The target is the mRNA interferase YafQ from Lactobacillales: MKIEQTPSFKRDFKKLKKKHYDMNELKKAVETLVVQDSQRLMTKYKDHALKGQWKGYRELHIEGDWLLIYKINHEAIILTLVRTGSHDELL

The starting antibody Fv, numbered sequentially along each chain, is: VH: EVQLVQSGAEVKKPGASVKVSCKASGYTFTDYNMHWVRQAPGQGLEWIGGIIIVFDIPVYRRKFQGRVTMTADTSTSTVYMELSSLRSEDTAVYYCAREGDYGALDVWGQGTLVTVSS VL: DVQVTQSPSSLSASVGDRVTITCRSSQSVSYLNVKPLISWYLHKPGKAPQLLIYEHSKRASGVPDRFSGSGSGTDFTLTISSLQPEDFATYYCMQGNFMNFTFGQGTKVEIK

This is the structural model for those sequences.
Amino acid sequence: MKIEQTPSFKRDFKKLKKKHYDMNELKKAVETLVVQDSQRLMTKYKDHALKGQWKGYRELHIEGDWLLIYKINHEAIILTLVRTGSHDELL
Amino acid sequence: EVQLVQSGAEVKKPGASVKVSCKASGYTFTDYNMHWVRQAPGQGLEWIGGIIIVFDIPVYRRKFQGRVTMTADTSTSTVYMELSSLRSEDTAVYYCAREGDYGALDVWGQGTLVTVSS
Amino acid sequence: DVQVTQSPSSLSASVGDRVTITCRSSQSVSYLNVKPLISWYLHKPGKAPQLLIYEHSKRASGVPDRFSGSGSGTDFTLTISSLQPEDFATYYCMQGNFMNFTFGQGTKVEIK
């Protein structure tokens, strides 16, 4: 499988790192996605599909108000990291 | 030409650790994931884990969690697997293998024999 | 955890025989709707495993057309249409789903 990052995600990542977010928590969330631990995704991370203008995208909650928005290309087996940050900032 | 060249055979005592290297050449190292697979004598192939090199994210089979560490050095295009608290049943040939675009292990190293004996 | 069951565990055959090996996955679709990808490997003592079939039915480069793969869902098959002397080996299927890889237990093909 392949992991891609959008330009927006890269900017979000740098911003959160400067704000001293624990980037190990983001790494753990991505790890959980790539192993597809469904129980942990559904319970700890509250993973779900987005609707409306975000149709085809998914989000999970890393902790508190911290979101990761991502997309899966099922044919090419690509995980695209799209955005990360607070709910109000992203949605 | 795509190649994976592994470090040489190791003989270890129970309780020790072993670190096997896998040097990649002939392709862009960070574009592909790397995996480790072993075969103990008389046994089948067993996936140990892999590493998403571009993000430095190792993933381990649950059986090995806590005993295995996989790392990558992008400056030398080399992946390492370290297995600690060795037991006699860890005696095996250890292979690194590159994950191709379809989730298949398309290029394999030559194998590294690790022997654990008292 | 995904389990991959391969059958038979071993078989005896003669040159020219048709050989069929099956592979069954315990899971047909992941939580994120990613289908498992099945690949097949040939392994001889003292050599690294060799990729034969990927994406269920596609031959890897240089693999003779007597090797074919088929199947869908949870059930997959490797067929050797006319066994050759160099085909006596152990065969493995592998199910890949992102970073969750599982080998079948192997099928040893021996000369009769």

Every structure and binding outcome described here is a computational prediction, not a measurement.

Does swapping heavy Asp56 to Trp, where the backbone hydrogen-bonds to target Lys27, push predicted affinity up or down? Neither direction, it seems. Tryptophan keeps the bond, probably because a backbone contact asks little of the side chain. The starting design remains the template, the best design so far on which each variant is built.

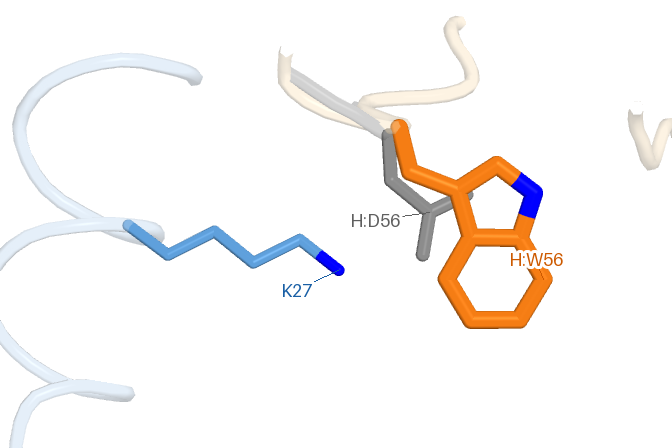
Heavy Asp56 to Trp beside target Lys27, with the old side chain gray, the new one orange and the target blue. Here and below, any dashes link polar atoms that lie close in one sampled model; only those that persist from model to model count as bonds in the text.

Light Tyr31 rests against target Ser38, Leu41 and Met42 and hydrogen-bonds to target Asp47. Can Tyr31 to Leu be regarded as beneficial? No, it is predicted to be highly detrimental, and the variant cannot be reliably placed on the target. Leucine is hydrophobic but lacks the ring and hydroxyl, either of which may matter here.

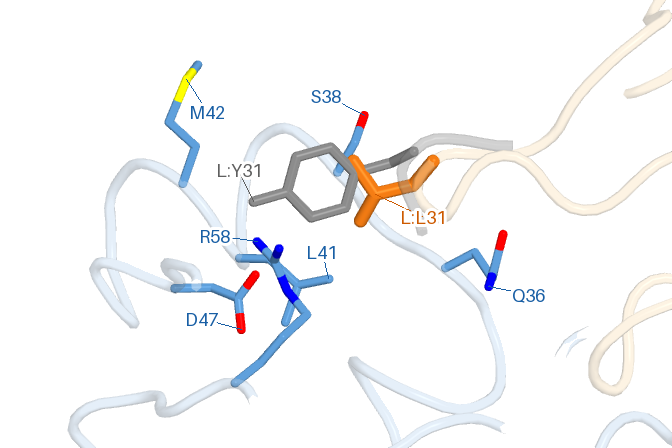
Light Tyr31 to Leu among target Ser38, Leu41, Met42 and Asp47.

One variant combines heavy Asp56 to Ser, light Ser30 to Ile and light Tyr31 to Glu, at positions touching target Lys27, Gln36 and the Asp47 patch respectively. Would it bind better or worse than the template? Far worse, the prediction says, with no trustworthy binding arrangement. Glutamate could be repelled by target Asp47, though the blame cannot be pinned on one swap.

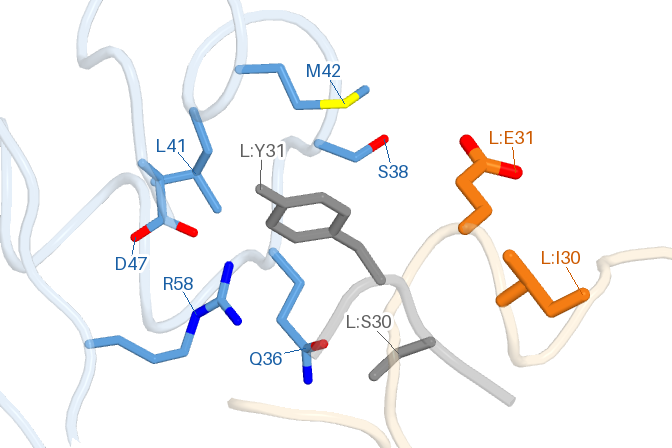
Light Tyr31 to Glu and Ser30 to Ile, overlaid on the template's pose near target Gln36 and Asp47.

Heavy Ile57 lies against target Lys27, Val30 and Glu31, heavy Val59 meets target Val35, and light Ser30 hydrogen-bonds to target Gln36. True or false: with heavy Ile57 to Pro, heavy Val59 to Leu and light Ser30 to Gln, the antibody no longer binds as well? True, predicted binding is much weaker, and the pose is uncertain. Proline may distort the loop facing this target helix, but the other swaps could also contribute.

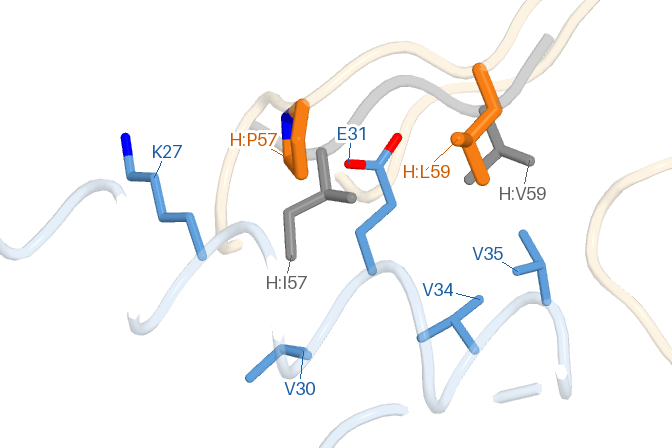
Heavy Ile57 to Pro and Val59 to Leu along target Lys27, Val30, Glu31 and Val35.

Light Val34 leans on target Ile77. If you tried Val34 to Gly, what would you anticipate? A steep decline in computed binding, with no dependable pose. Glycine removes a hydrophobic side chain and may also loosen CDR-L1, a loop that carries several contacts.

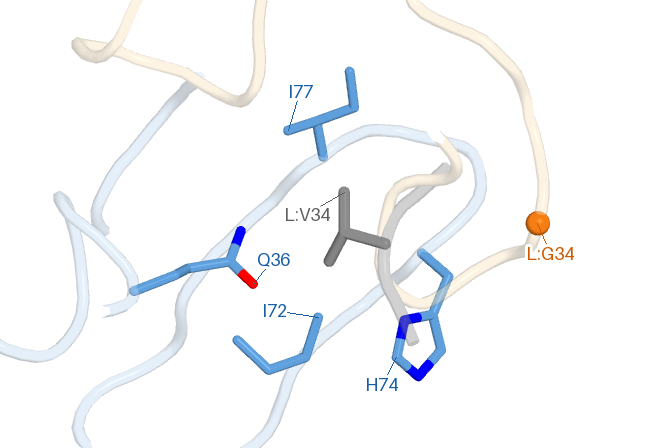
Light Val34 to Gly, overlaid on the template's pose near target His74 and Ile77.

Now take heavy Ile52 to Tyr, light Tyr31 to Met and light Val34 to Trp. The isoleucine touches target Ile3 and Val34, while the light residues cover the target's Asp47 patch and Ile77. In your opinion, does affinity go up or down? Down, as modelled. No clear pose emerges, so crowding by the larger rings and loss of the bond to target Asp47 are only possibilities.

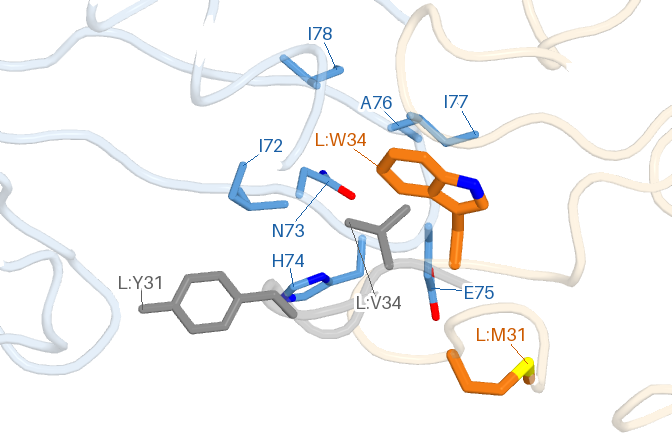
Light Tyr31 to Met and Val34 to Trp, overlaid on the template's pose with target Ile72 through Ile78.

Light Asn97 hydrogen-bonds to target Gln36. Is Asn97 to His beneficial for engaging the target? No, it is predicted to be inconsequential, and the template stays. Histidine lies against the same glutamine, so ring packing may compensate for the lost bond.

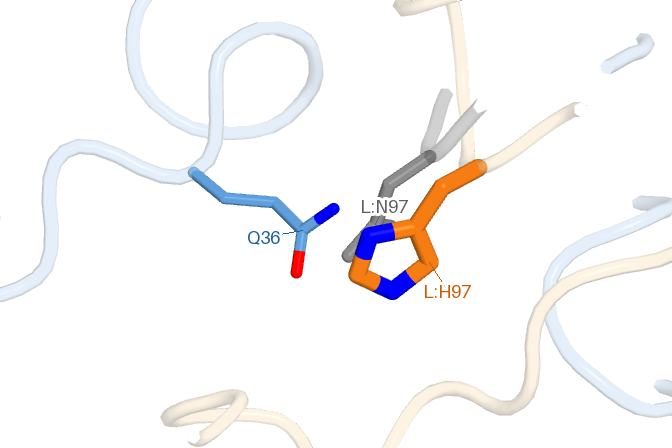
Light Asn97 to His beside target Gln36.

Light Phe98, in CDR-L3, nestles among target Met1, Val34, Gln36, Ile72 and Ile77. Would the Phe98 to Leu variant bind better or worse? Worse than the template, by prediction, and its placement is unresolved. Leucine is probably too small to span this broad, mostly hydrophobic patch.

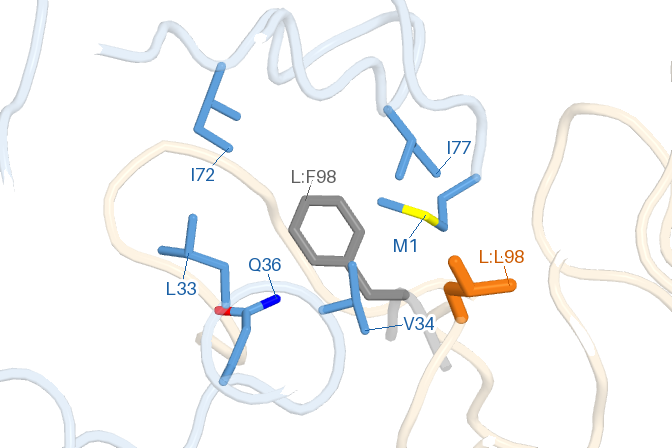
Light Phe98 to Leu, overlaid on the template's pose among target Met1, Val34, Gln36, Ile72 and Ile77.

Light Leu32 contacts target Gln36, Arg58 and Ile72, and its backbone hydrogen-bonds to target His74. True or false: Leu32 to Asp weakens binding? True, the expected loss is large, and no reliable complex is found. Despite the nearby arginine, burying a charge in place of leucine likely costs too much.

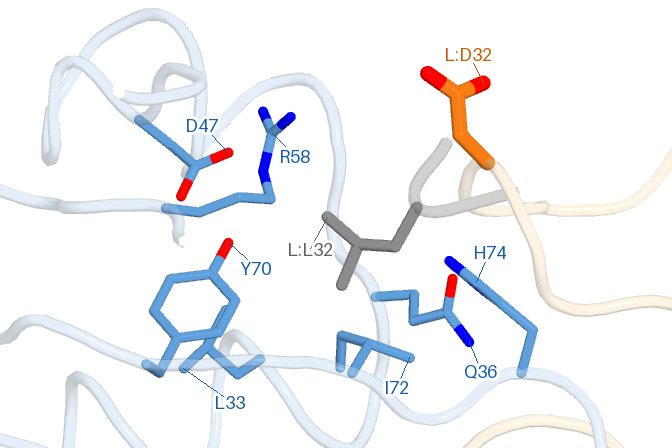
Light Leu32 to Asp, overlaid on the template's pose near target Gln36, Arg58, Ile72 and His74.

Heavy Asn33, in CDR-H1, hydrogen-bonds to the backbone of target Met1. What would you expect from Asn33 to Phe? An improvement in predicted binding, and this variant becomes the template. The ring settles against target Met1, Ile3 and Val34, suggesting that covering this hydrophobic patch outweighs the lost bond. Among other shifts, heavy Tyr32 reaches target Lys2 and heavy Phe55 reaches target Val30, while heavy Asp56 and light Asn33 lose their backbone bonds to the target.

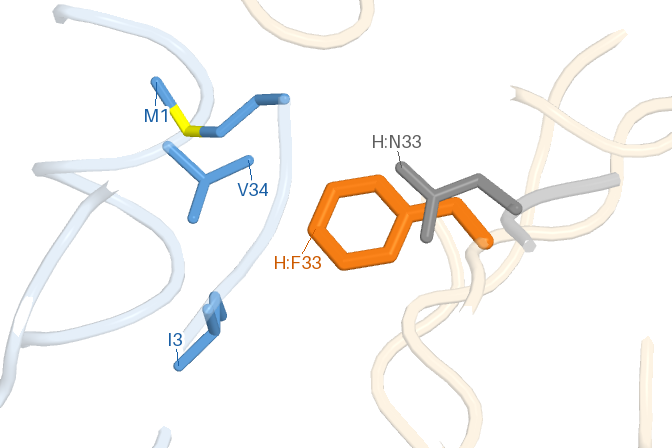
Heavy Asn33 to Phe beside target Met1, Ile3 and Val34.

Heavy Phe55, in CDR-H2, now touches target Ile3, Gln5, Val30 and Leu81. Which way does Phe55 to Ile push affinity? Down, according to the prediction. Isoleucine retains target Ile3 and Gln5 but misses Val30 and Leu81, apparently lacking the ring's reach.

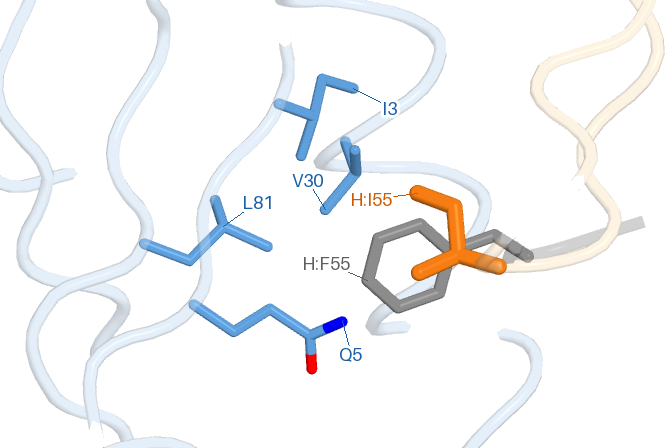
Heavy Phe55 to Ile among target Ile3, Gln5, Val30 and Leu81.

Heavy Gly100, in CDR-H3, has no consistent contact with the target. Can Gly100 to Ala be called beneficial? No, it is computed to be detrimental. Alanine only grazes target Met1, and losses elsewhere include the salt bridge from heavy Asp101 to target Lys2. The added methyl may nudge the loop out of shape.

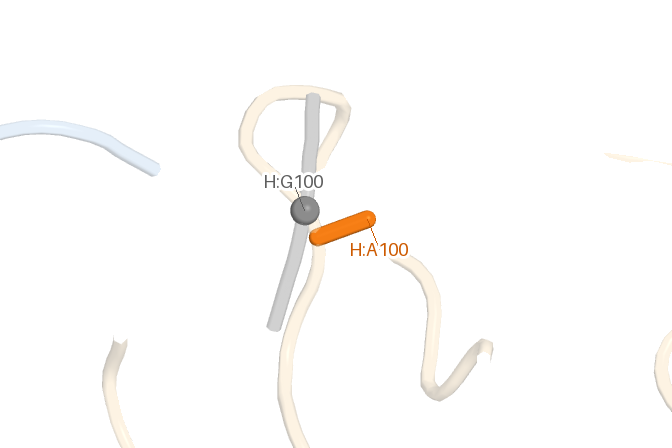
Heavy Gly100 to Ala, with no target residue close enough to draw.

Consider heavy Phe55 to Ser, light Asn33 to Ser and light Leu37 to Asp. The phenylalanine covers the patch around target Ile3, the asparagine has no regular partner, and the leucine meets target Ile77. Would this variant bind better or worse? Much worse in the prediction, with no settled pose. Making two hydrophobic contacts polar is a plausible cause, though the effects cannot be separated.

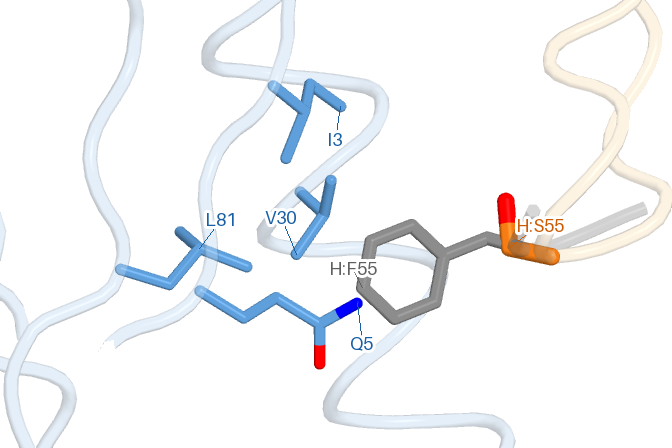
Heavy Phe55 to Ser, overlaid on the template's pose among target Ile3, Gln5, Val30 and Leu81.

Heavy Gly103 just brushes target Met1. True or false: with Gly103 to Ser, the antibody no longer binds as well as the template? False; it is predicted to bind better, and the swap joins heavy Phe33 in the template. Serine hydrogen-bonds to the backbone of target Met1, which seems to outweigh a lost contact between light Leu32 and target Ile72.

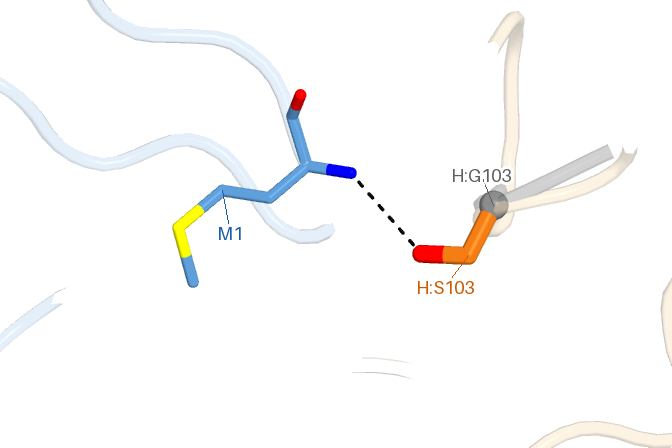
Heavy Gly103 to Ser beside target Met1.

Heavy Phe33 covers target Met1, Ile3 and Val34, light Tyr31 holds the target's Asp47 patch, and light Phe98 now meets target Met1, Val35 and Gln36. What would you anticipate from heavy Phe33 to Asp, light Tyr31 to Phe and light Phe98 to Leu together? A sharp decline in predicted binding. The antibody sits differently, with heavy Asp33 hydrogen-bonding to target Gln5, light Phe31 against target Lys71 and Asn73, and light Leu98 against target Glu4 and Thr6. Altering three anchors at once probably undermines the original fit.

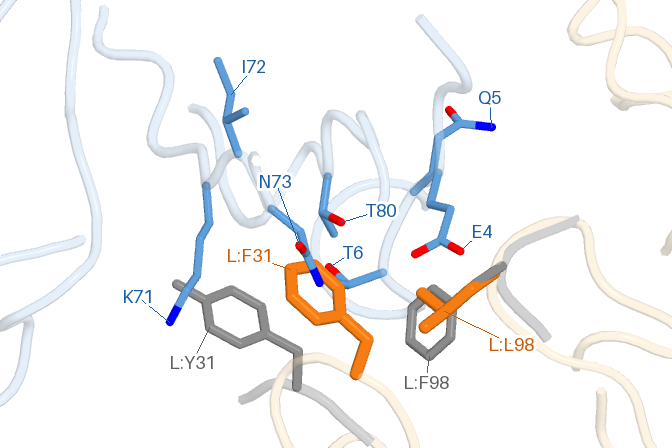
Light Tyr31 to Phe and Phe98 to Leu near target Glu4, Thr6, Lys71 and Asn73, with the template overlaid on the new pose.

Heavy Ile52 touches target Val34, while heavy Leu105 and light Asn33 make no lasting target contact. Do heavy Ile52 to Val, heavy Leu105 to Phe and light Asn33 to Gln together push affinity up or down? Up, as computed, and all three are kept. Heavy Val52 still meets target Val34, heavy Phe105 finds no steady partner on the target, and light Gln33 skims target His74. Heavy Tyr102 gains target Glu75, heavy Asp56 and light Leu32 recover their lost contacts, and heavy Phe33 loses target Val34. Small loop adjustments may be responsible, but the contacts single out no one swap.

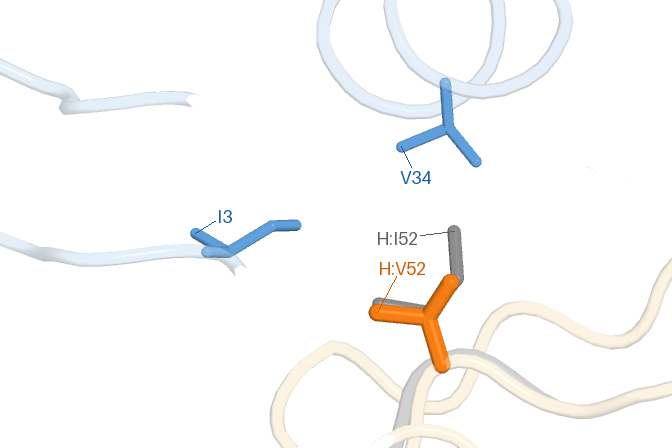
Heavy Ile52 to Val beside target Ile3 and Val34.

The best design overall carries heavy Phe33, Val52, Ser103 and Phe105 with light Gln33, and is predicted to bind far better than the start: VH: EVQLVQSGAEVKKPGASVKVSCKASGYTFTDYFMHWVRQAPGQGLEWIGGIVIVFDIPVYRRKFQGRVTMTADTSTSTVYMELSSLRSEDTAVYYCAREGDYSAFDVWGQGTLVTVSS VL: DVQVTQSPSSLSASVGDRVTITCRSSQSVSYLQVKPLISWYLHKPGKAPQLLIYEHSKRASGVPDRFSGSGSGTDFTLTISSLQPEDFATYYCMQGNFMNFTFGQGTKVEIK

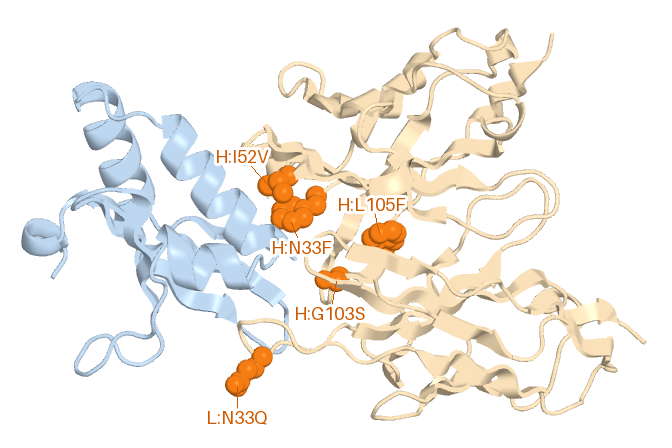
The final complex, with the target pale blue, the binder pale orange and side chains that differ from the start as orange spheres.

The predictions favor broad hydrophobic coverage of YafQ, supported by a few polar bonds. On the heavy chain, that means aromatic rings at positions 33 and 55 over target Met1, Ile3 and Val30, glycine at 100, and a small hydrogen-bonding residue at 103 for the backbone of target Met1. On the light chain, they favor tyrosine at 31 beside target Asp47, aliphatic side chains at 32 and 34 against target Ile72 and Ile77, and phenylalanine at 98. Heavy 56 and light 97 each tolerate the single swap tried. The changes to avoid, by these predictions, are shrinking the aromatic anchors, stripping the side chain from light 34, and placing a charge where a hydrophobic residue meets the target.